Student: What is the target?

Tutor: A protein annotated as groucho, from the Myxobolidae, and possibly just one domain of it. The site is formed mostly by beta strands, including one near the C terminus. All structures and binding effects here are computational predictions, with no experimental measurement behind them.

Student: The target sequence is: MITLFLGGLDATARCWDSRDGKQVHSFSFPTQVFSLCISPTSDYIVVGLENKTIELCYSKESGQRFGERHVFKVHDSCVLTVKISNSGKWLISSSKDNYTNCVRIPQGIPLFLTRENASILCTDISPDDKYIITGGGEKKATIYECVY

The starting minibinder, 69 residues long, is: PRYRYRIEDLDDPSYEYEDELDADSDRAAKRAVKREAARIAREEDRTRLLITLDRLDAGITFKIFRIRD

How do they fit together?

Tutor: The binder's fourth strand runs alongside target Ala141 to Val147, joined to it by backbone hydrogen bonds. Its side chains also reach target Trp90, Phe112 and Thr114, while Lys34 on the binder's first helix forms a salt bridge with target Glu145. This design begins as the current lead.

Student: What does F65W do?

Tutor: It ranks far worse. Binder Phe65, on the fourth strand, rests against target Phe112, Tyr144 and Cys146. Tryptophan keeps the backbone bonds but trades Tyr144 for Cys102, and binder Asp69 loses its salt bridge to target Arg104. The double ring may be too bulky here.

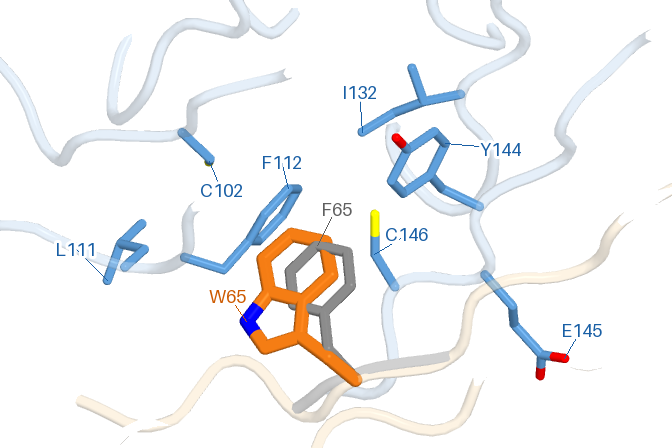
F65W near target Cys102, Phe112, Tyr144 and Cys146, with the old side chain gray, the new one orange and target residues blue. Dashes in these pictures mark polar contacts in a single prediction; some don't hold up in repeat predictions, and the text doesn't count them.

Student: What about L50K?

Tutor: That mutation is predicted to be very harmful. Leu50, on the binder's third strand, only grazes target Thr114, yet with lysine the complex cannot be modelled reliably. So slight a contact hardly explains this; perhaps the leucine supports the binder's own fold.

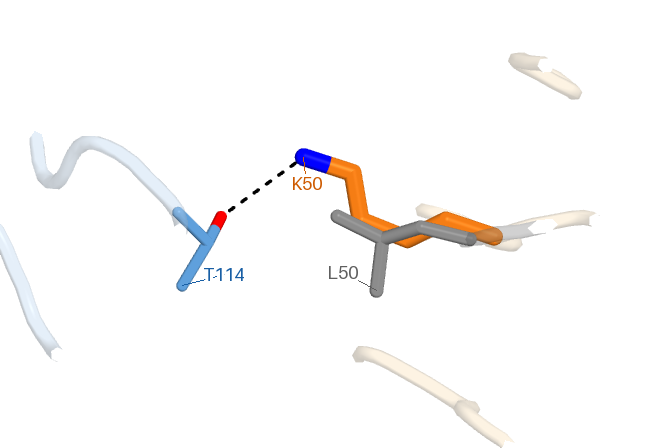
L50K beside target Thr114.

Student: And I64M?

Tutor: Predicted affinity is much lower. Either side chain at this fourth-strand position lies against target Glu145, and binder Ile67 even gains contact with target Leu111, so the contacts don't account for the drop. Isoleucine's branching favors strands, which may matter.

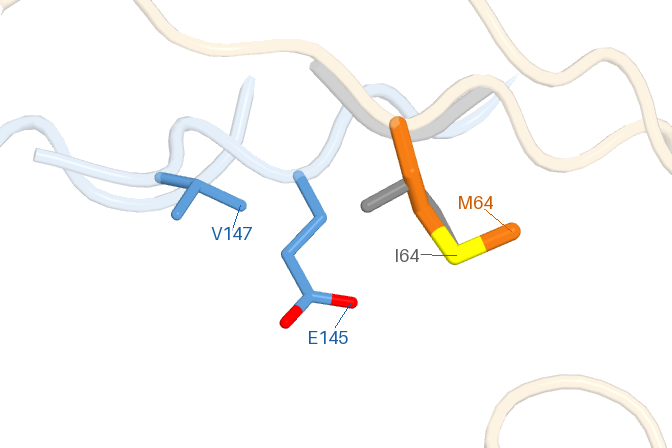
I64M with target Glu145 and Val147.

Student: How does F65N fare?

Tutor: It ranks far below the current lead. Asparagine retains the backbone bonds and touches target Phe112, but loses Tyr144 and Cys146. Binder Ile67 picks up target Leu111 and Phe112, evidently without compensating. A small polar group probably covers this largely nonpolar patch poorly.

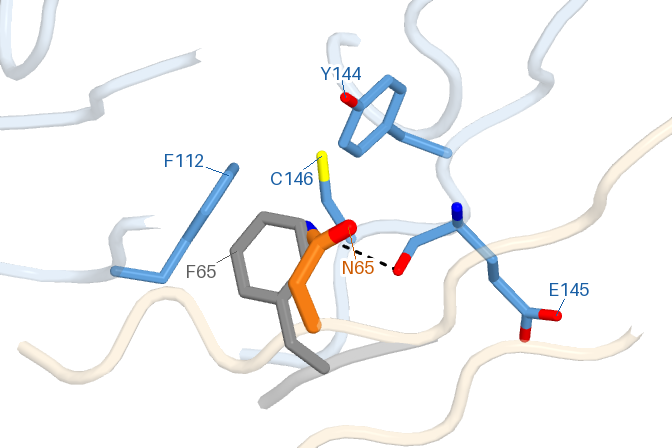
F65N among target Phe112, Tyr144, Glu145 and Cys146.

Student: What happens with R68F?

Tutor: The design ranks much worse. Arg68, in the binder's tail, hydrogen-bonds to target Arg104 through its backbone. Phenylalanine could in principle do the same, yet no dependable binding arrangement emerges. The contacts leave the cause unclear.

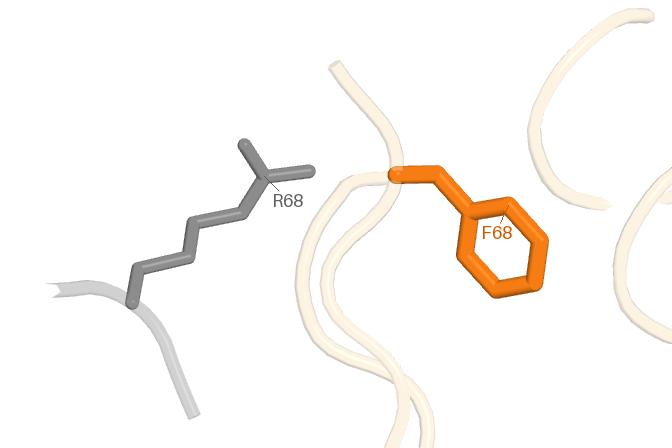
R68F, laid onto the earlier design's pose, with no target residue close enough to draw.

Student: And K30N?

Tutor: It is predicted to be harmless, with no real change in rank. Lys30, on the binder's first helix, only brushes target Glu145, and asparagine makes no consistent contact. The bridge from binder Asp69 to target Arg104 disappears too, suggesting that neither interaction contributes much. The starting design remains the current lead.

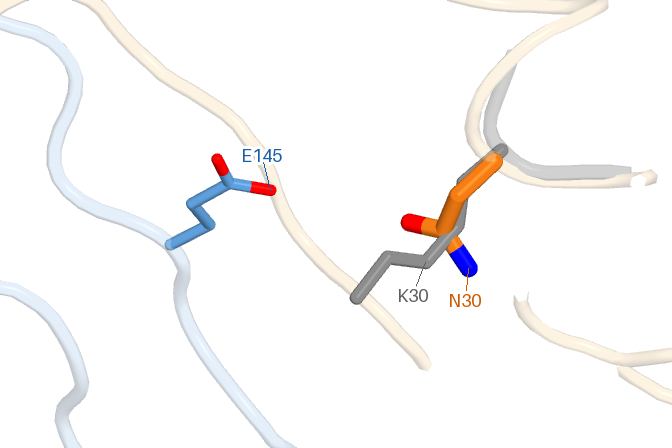
K30N near target Glu145.

Student: What about K30R/G59D?

Tutor: Predicted affinity is higher, and this becomes the current lead. Binder Arg30 forms a salt bridge with target Glu145, which lysine hardly reached. In the loop before the fourth strand, Asp59 keeps glycine's backbone bond to target Ala141 and adds contact with Lys140, though binder Thr61 loses contact with target Thr142. Both new charges complement their neighbors, but the credit can't be divided between them.

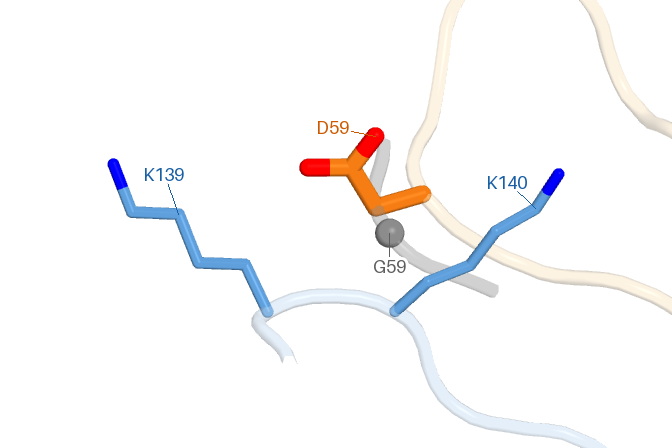
G59D beside target Lys139 and Lys140.

Student: How does K63T/F65V compare?

Tutor: It ranks worse. Lys63, midway along the binder's fourth strand, hydrogen-bonds to target Thr114 and lies across Thr114, Thr142 and Tyr144. Threonine keeps the backbone bonds, but its side chain reaches only Tyr144. Binder Phe65 touches target Leu111 and Phe112 in the current lead, whereas valine touches Phe112 and Cys146. Nearby binder residues gain contacts, but apparently too little to offset the shorter side chains. Either mutation could be responsible.

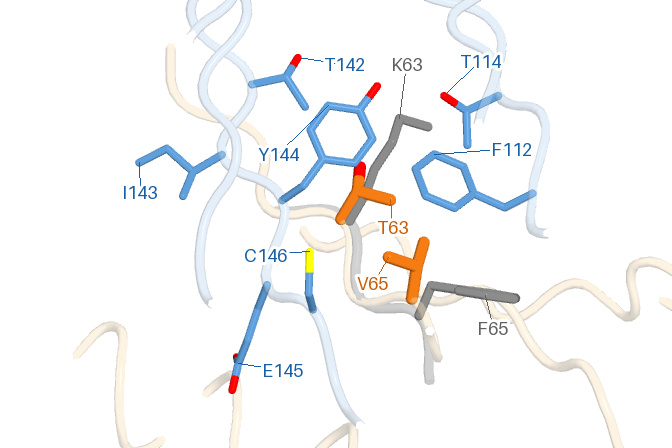
K63T/F65V with target Phe112, Thr114 and Thr142 through Cys146.

Student: And L50G/K63L?

Tutor: The pair is predicted to be highly harmful, and the binder's placement becomes uncertain. Glycine removes the side chain that grazed target Thr114 and may loosen the binder's third strand, while leucine cannot supply lysine's hydrogen bond to Thr114. Their effects can't be separated.

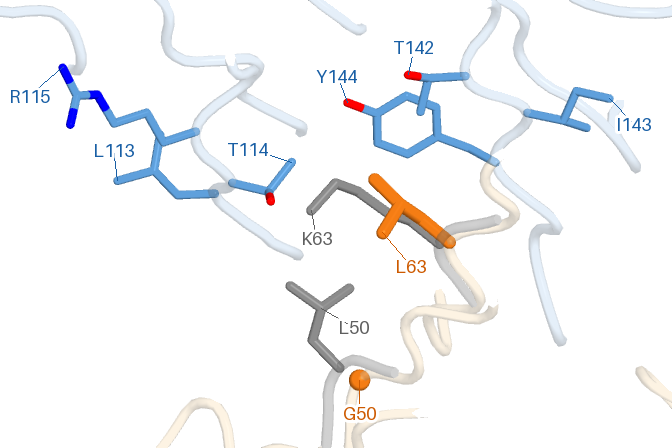
L50G/K63L near target Thr114, Thr142 and Tyr144.

Student: What does F65Y do?

Tutor: It ranks better and is carried forward as the current lead. Binder Tyr65 preserves the strand pairing and the ring's contacts with target Leu111 and Phe112, and adds a hydrogen bond to the Leu111 backbone. The likely advantage is that its hydroxyl finds a partner without sacrificing the ring's fit.

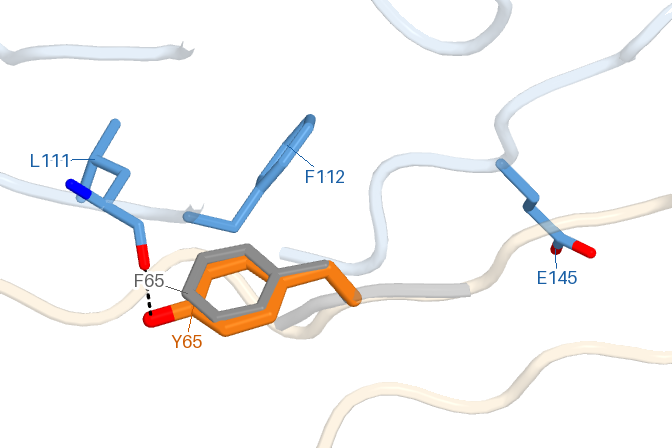
F65Y with target Leu111, Phe112 and Glu145.

Student: What about K63P?

Tutor: Predicted affinity is far lower, with no trustworthy model of the complex. Binder Lys63 pairs through its backbone with target Ile143 and Glu145. Proline lacks the amide hydrogen for such pairing and tends to distort strands, and it also gives up lysine's bond to target Thr114. Any of these could contribute.

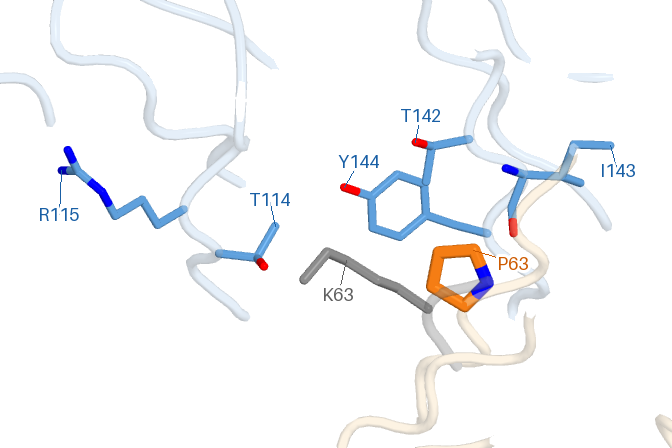
K63P near target Thr114, Thr142, Ile143 and Tyr144.

Student: And F62M?

Tutor: This design ranks much worse. Phe62, on the binder's fourth strand, sits against target Ile143, whereas methionine makes only glancing contact. A broad, rigid ring seems to cover that nonpolar side chain better than a flexible chain does.

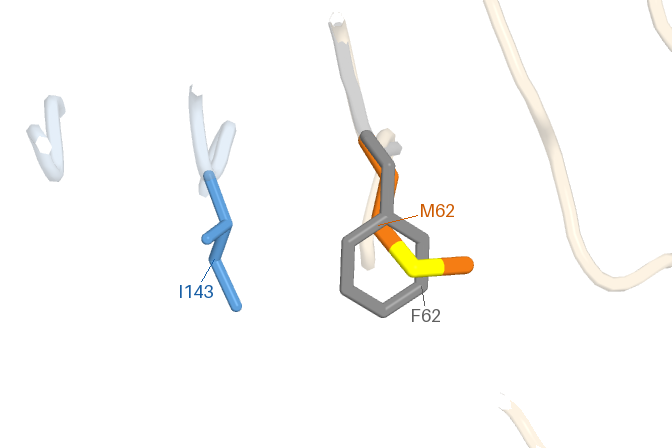
F62M beside target Ile143.

Student: How does I60Y fare?

Tutor: It is predicted to be helpful, so it joins the current lead. Ile60, at the start of the binder's fourth strand, merely skims target Ala141 and Ile143. Tyrosine makes fuller contact with Ile143, which plausibly explains the gain, even though binder Asp59 loses its contact with target Lys140.

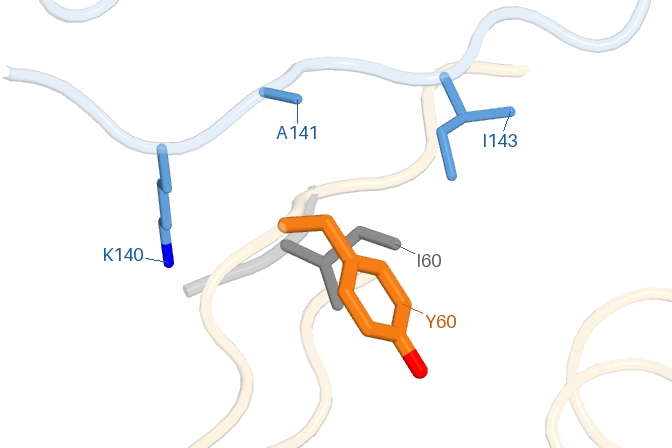
I60Y with target Lys140, Ala141 and Ile143.

Student: What happens with R66K?

Tutor: The rank is essentially unchanged, and the current lead keeps arginine. Both residues at this fourth-strand position lean against target Val147. Each has a long hydrocarbon stem, which may be all that contact needs.

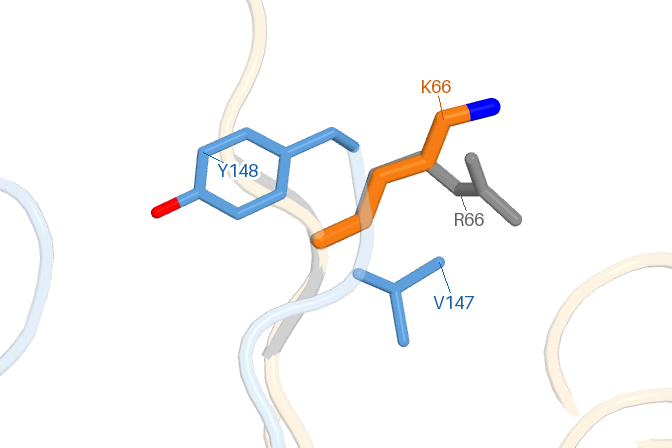
R66K near target Val147 and Tyr148.

Student: And Y60I/Y65H?

Tutor: It ranks far worse, and no convincing bound structure is found. Restoring binder Ile60 undoes the gain at target Ile143. Histidine is shorter and more polar than tyrosine, so it may miss the target's Leu111 backbone and suit Phe112 less well. No design isolates its share of the loss.

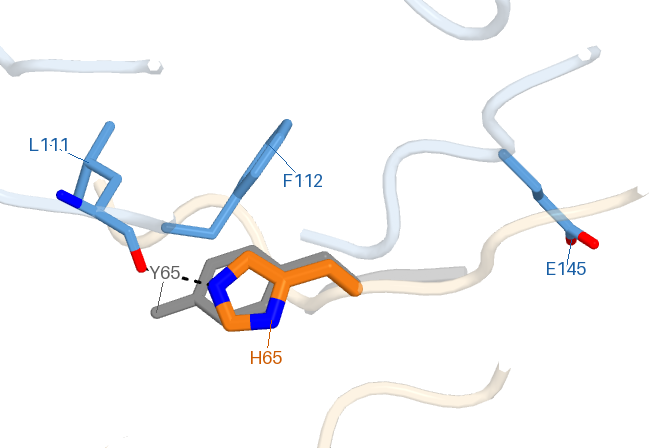
Y65H with target Leu111, Phe112 and Glu145.

Student: What about K63M?

Tutor: Predicted affinity is much lower. Methionine keeps the binder's backbone bonds and still lies across target Thr114, Thr142 and Tyr144, but the hydrogen bond to Thr114 is gone. That suggests lysine's charged, hydrogen-bonding tip matters as well as its length.

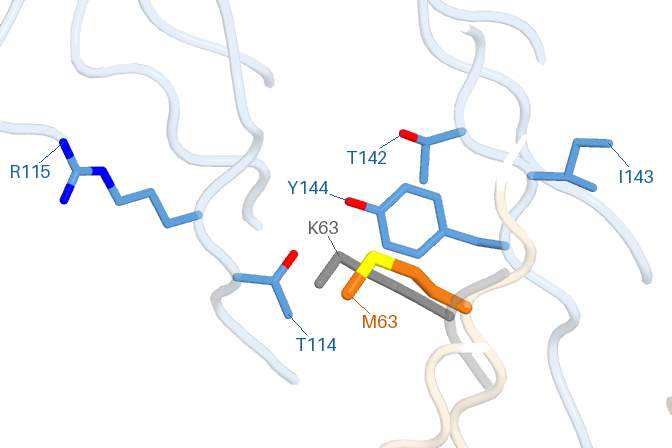
K63M among target Thr114, Thr142 and Tyr144.

Student: How does R30I/K63R compare?

Tutor: Together they are predicted to be very harmful. Binder Arg63 keeps lysine's contacts, adds hydrogen bonds to target Tyr144 and the Arg115 backbone, and forms a salt bridge with Glu116. However, binder Ile30 cannot bridge to target Glu145, binder Lys34 no longer nestles against that glutamate, and binder Tyr60 loses target Ile143. Neither mutation can be blamed alone, but new bonds at one position need not improve the whole interface.

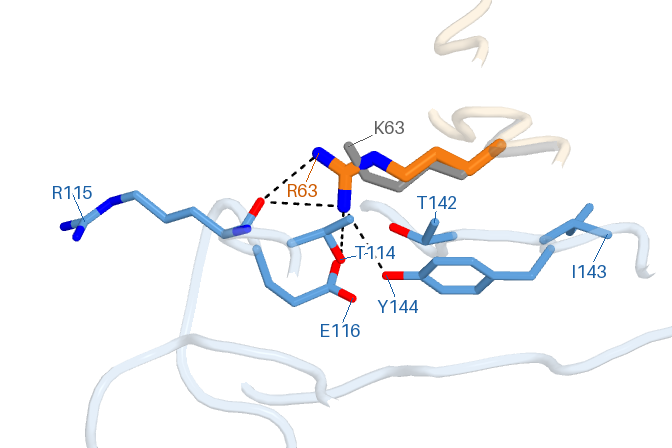
K63R with target Thr114, Arg115, Glu116 and Tyr144.

Student: And D54N/Y65L?

Tutor: It ranks below the current lead. Asp54, on the binder's third strand, forms a salt bridge with target Lys140 that neutral asparagine loses. Binder Leu65 still touches target Phe112, but gives up both the contact and the hydrogen bond with Leu111. Binder Ile67 gains contact with those two target residues, while Asp59 and Tyr60 lose their hold on target Ala141 and Ile143. Both mutations remove something plausibly useful, so the cause stays open.

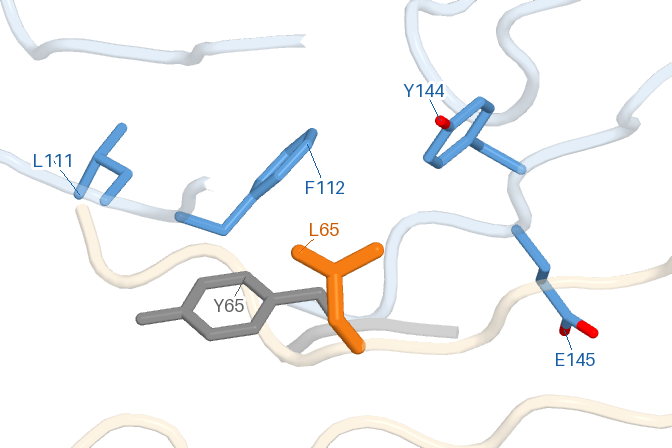
Y65L near target Leu111, Phe112, Tyr144 and Glu145.

Student: What does I67W do?

Tutor: Predicted affinity is far lower. Ile67, at the end of the binder's fourth strand, fits against target Trp90, Cys146 and Tyr148. Tryptophan keeps these and also reaches Cys102, Leu111 and Phe112, while binder Lys34 sits less closely against target Glu145. The added contacts don't explain the drop, though the large ring may crowd the patch that binder Tyr65 uses.

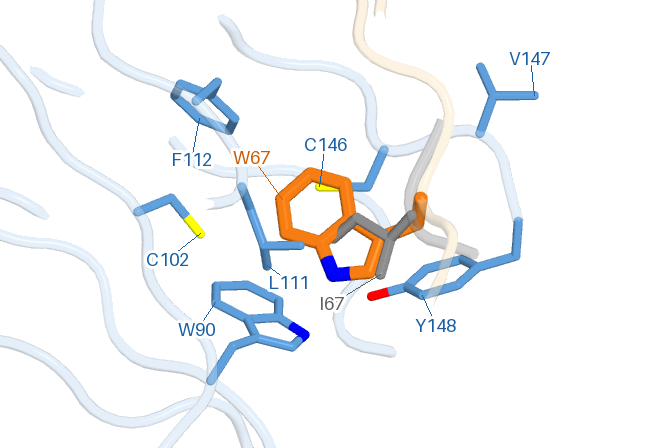
I67W among target Trp90, Leu111, Phe112, Cys146 and Tyr148.

Student: Which design is best overall?

Tutor: The one carrying K30R/G59D/I60Y/F65Y. It ranks far better than the start, and its interface is predicted with confidence. Its sequence is: PRYRYRIEDLDDPSYEYEDELDADSDRAARRAVKREAARIAREEDRTRLLITLDRLDADYTFKIYRIRD

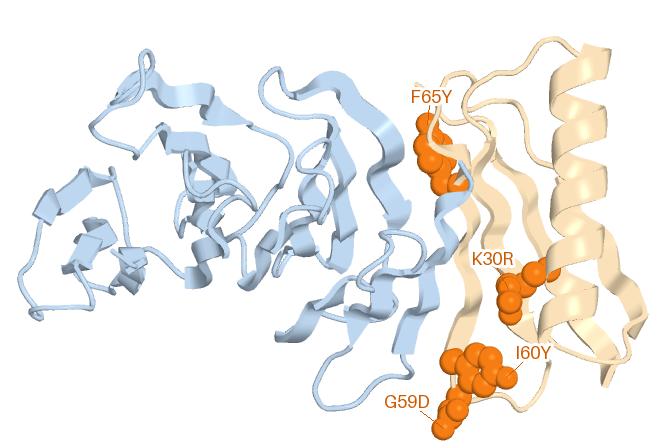
The final complex, with the target pale blue, the binder pale orange and side chains that differ from the start as orange spheres.

Student: So what does this target want from a binder?

Tutor: The predictions favor a strand that pairs with target Ala141 to Val147 and carries well-fitted side chains. On the binder, that means aromatic Tyr60 and Phe62 over target Ile143, and Lys63 reaching target Thr114 with its polar tip. Tyr65 suits target Leu111 and Phe112, combining a ring with a hydrogen bond. Isoleucine is favored at binder positions 64 and 67, while 66 accepts arginine or lysine.

Around the strand, the best design places binder Arg30 and Lys34 by target Glu145, and binder Asp54 by target Lys140, though no design isolates the value of these bridges. Binder Leu50 and Arg68 are best retained despite their modest contacts.

The predictions argue against proline or methionine at binder position 63, methionine at 62 or 64, a small polar side chain at 65, and tryptophan at 65 or 67. Preserving backbone pairing and fit appears to matter more than simply touching more of the target.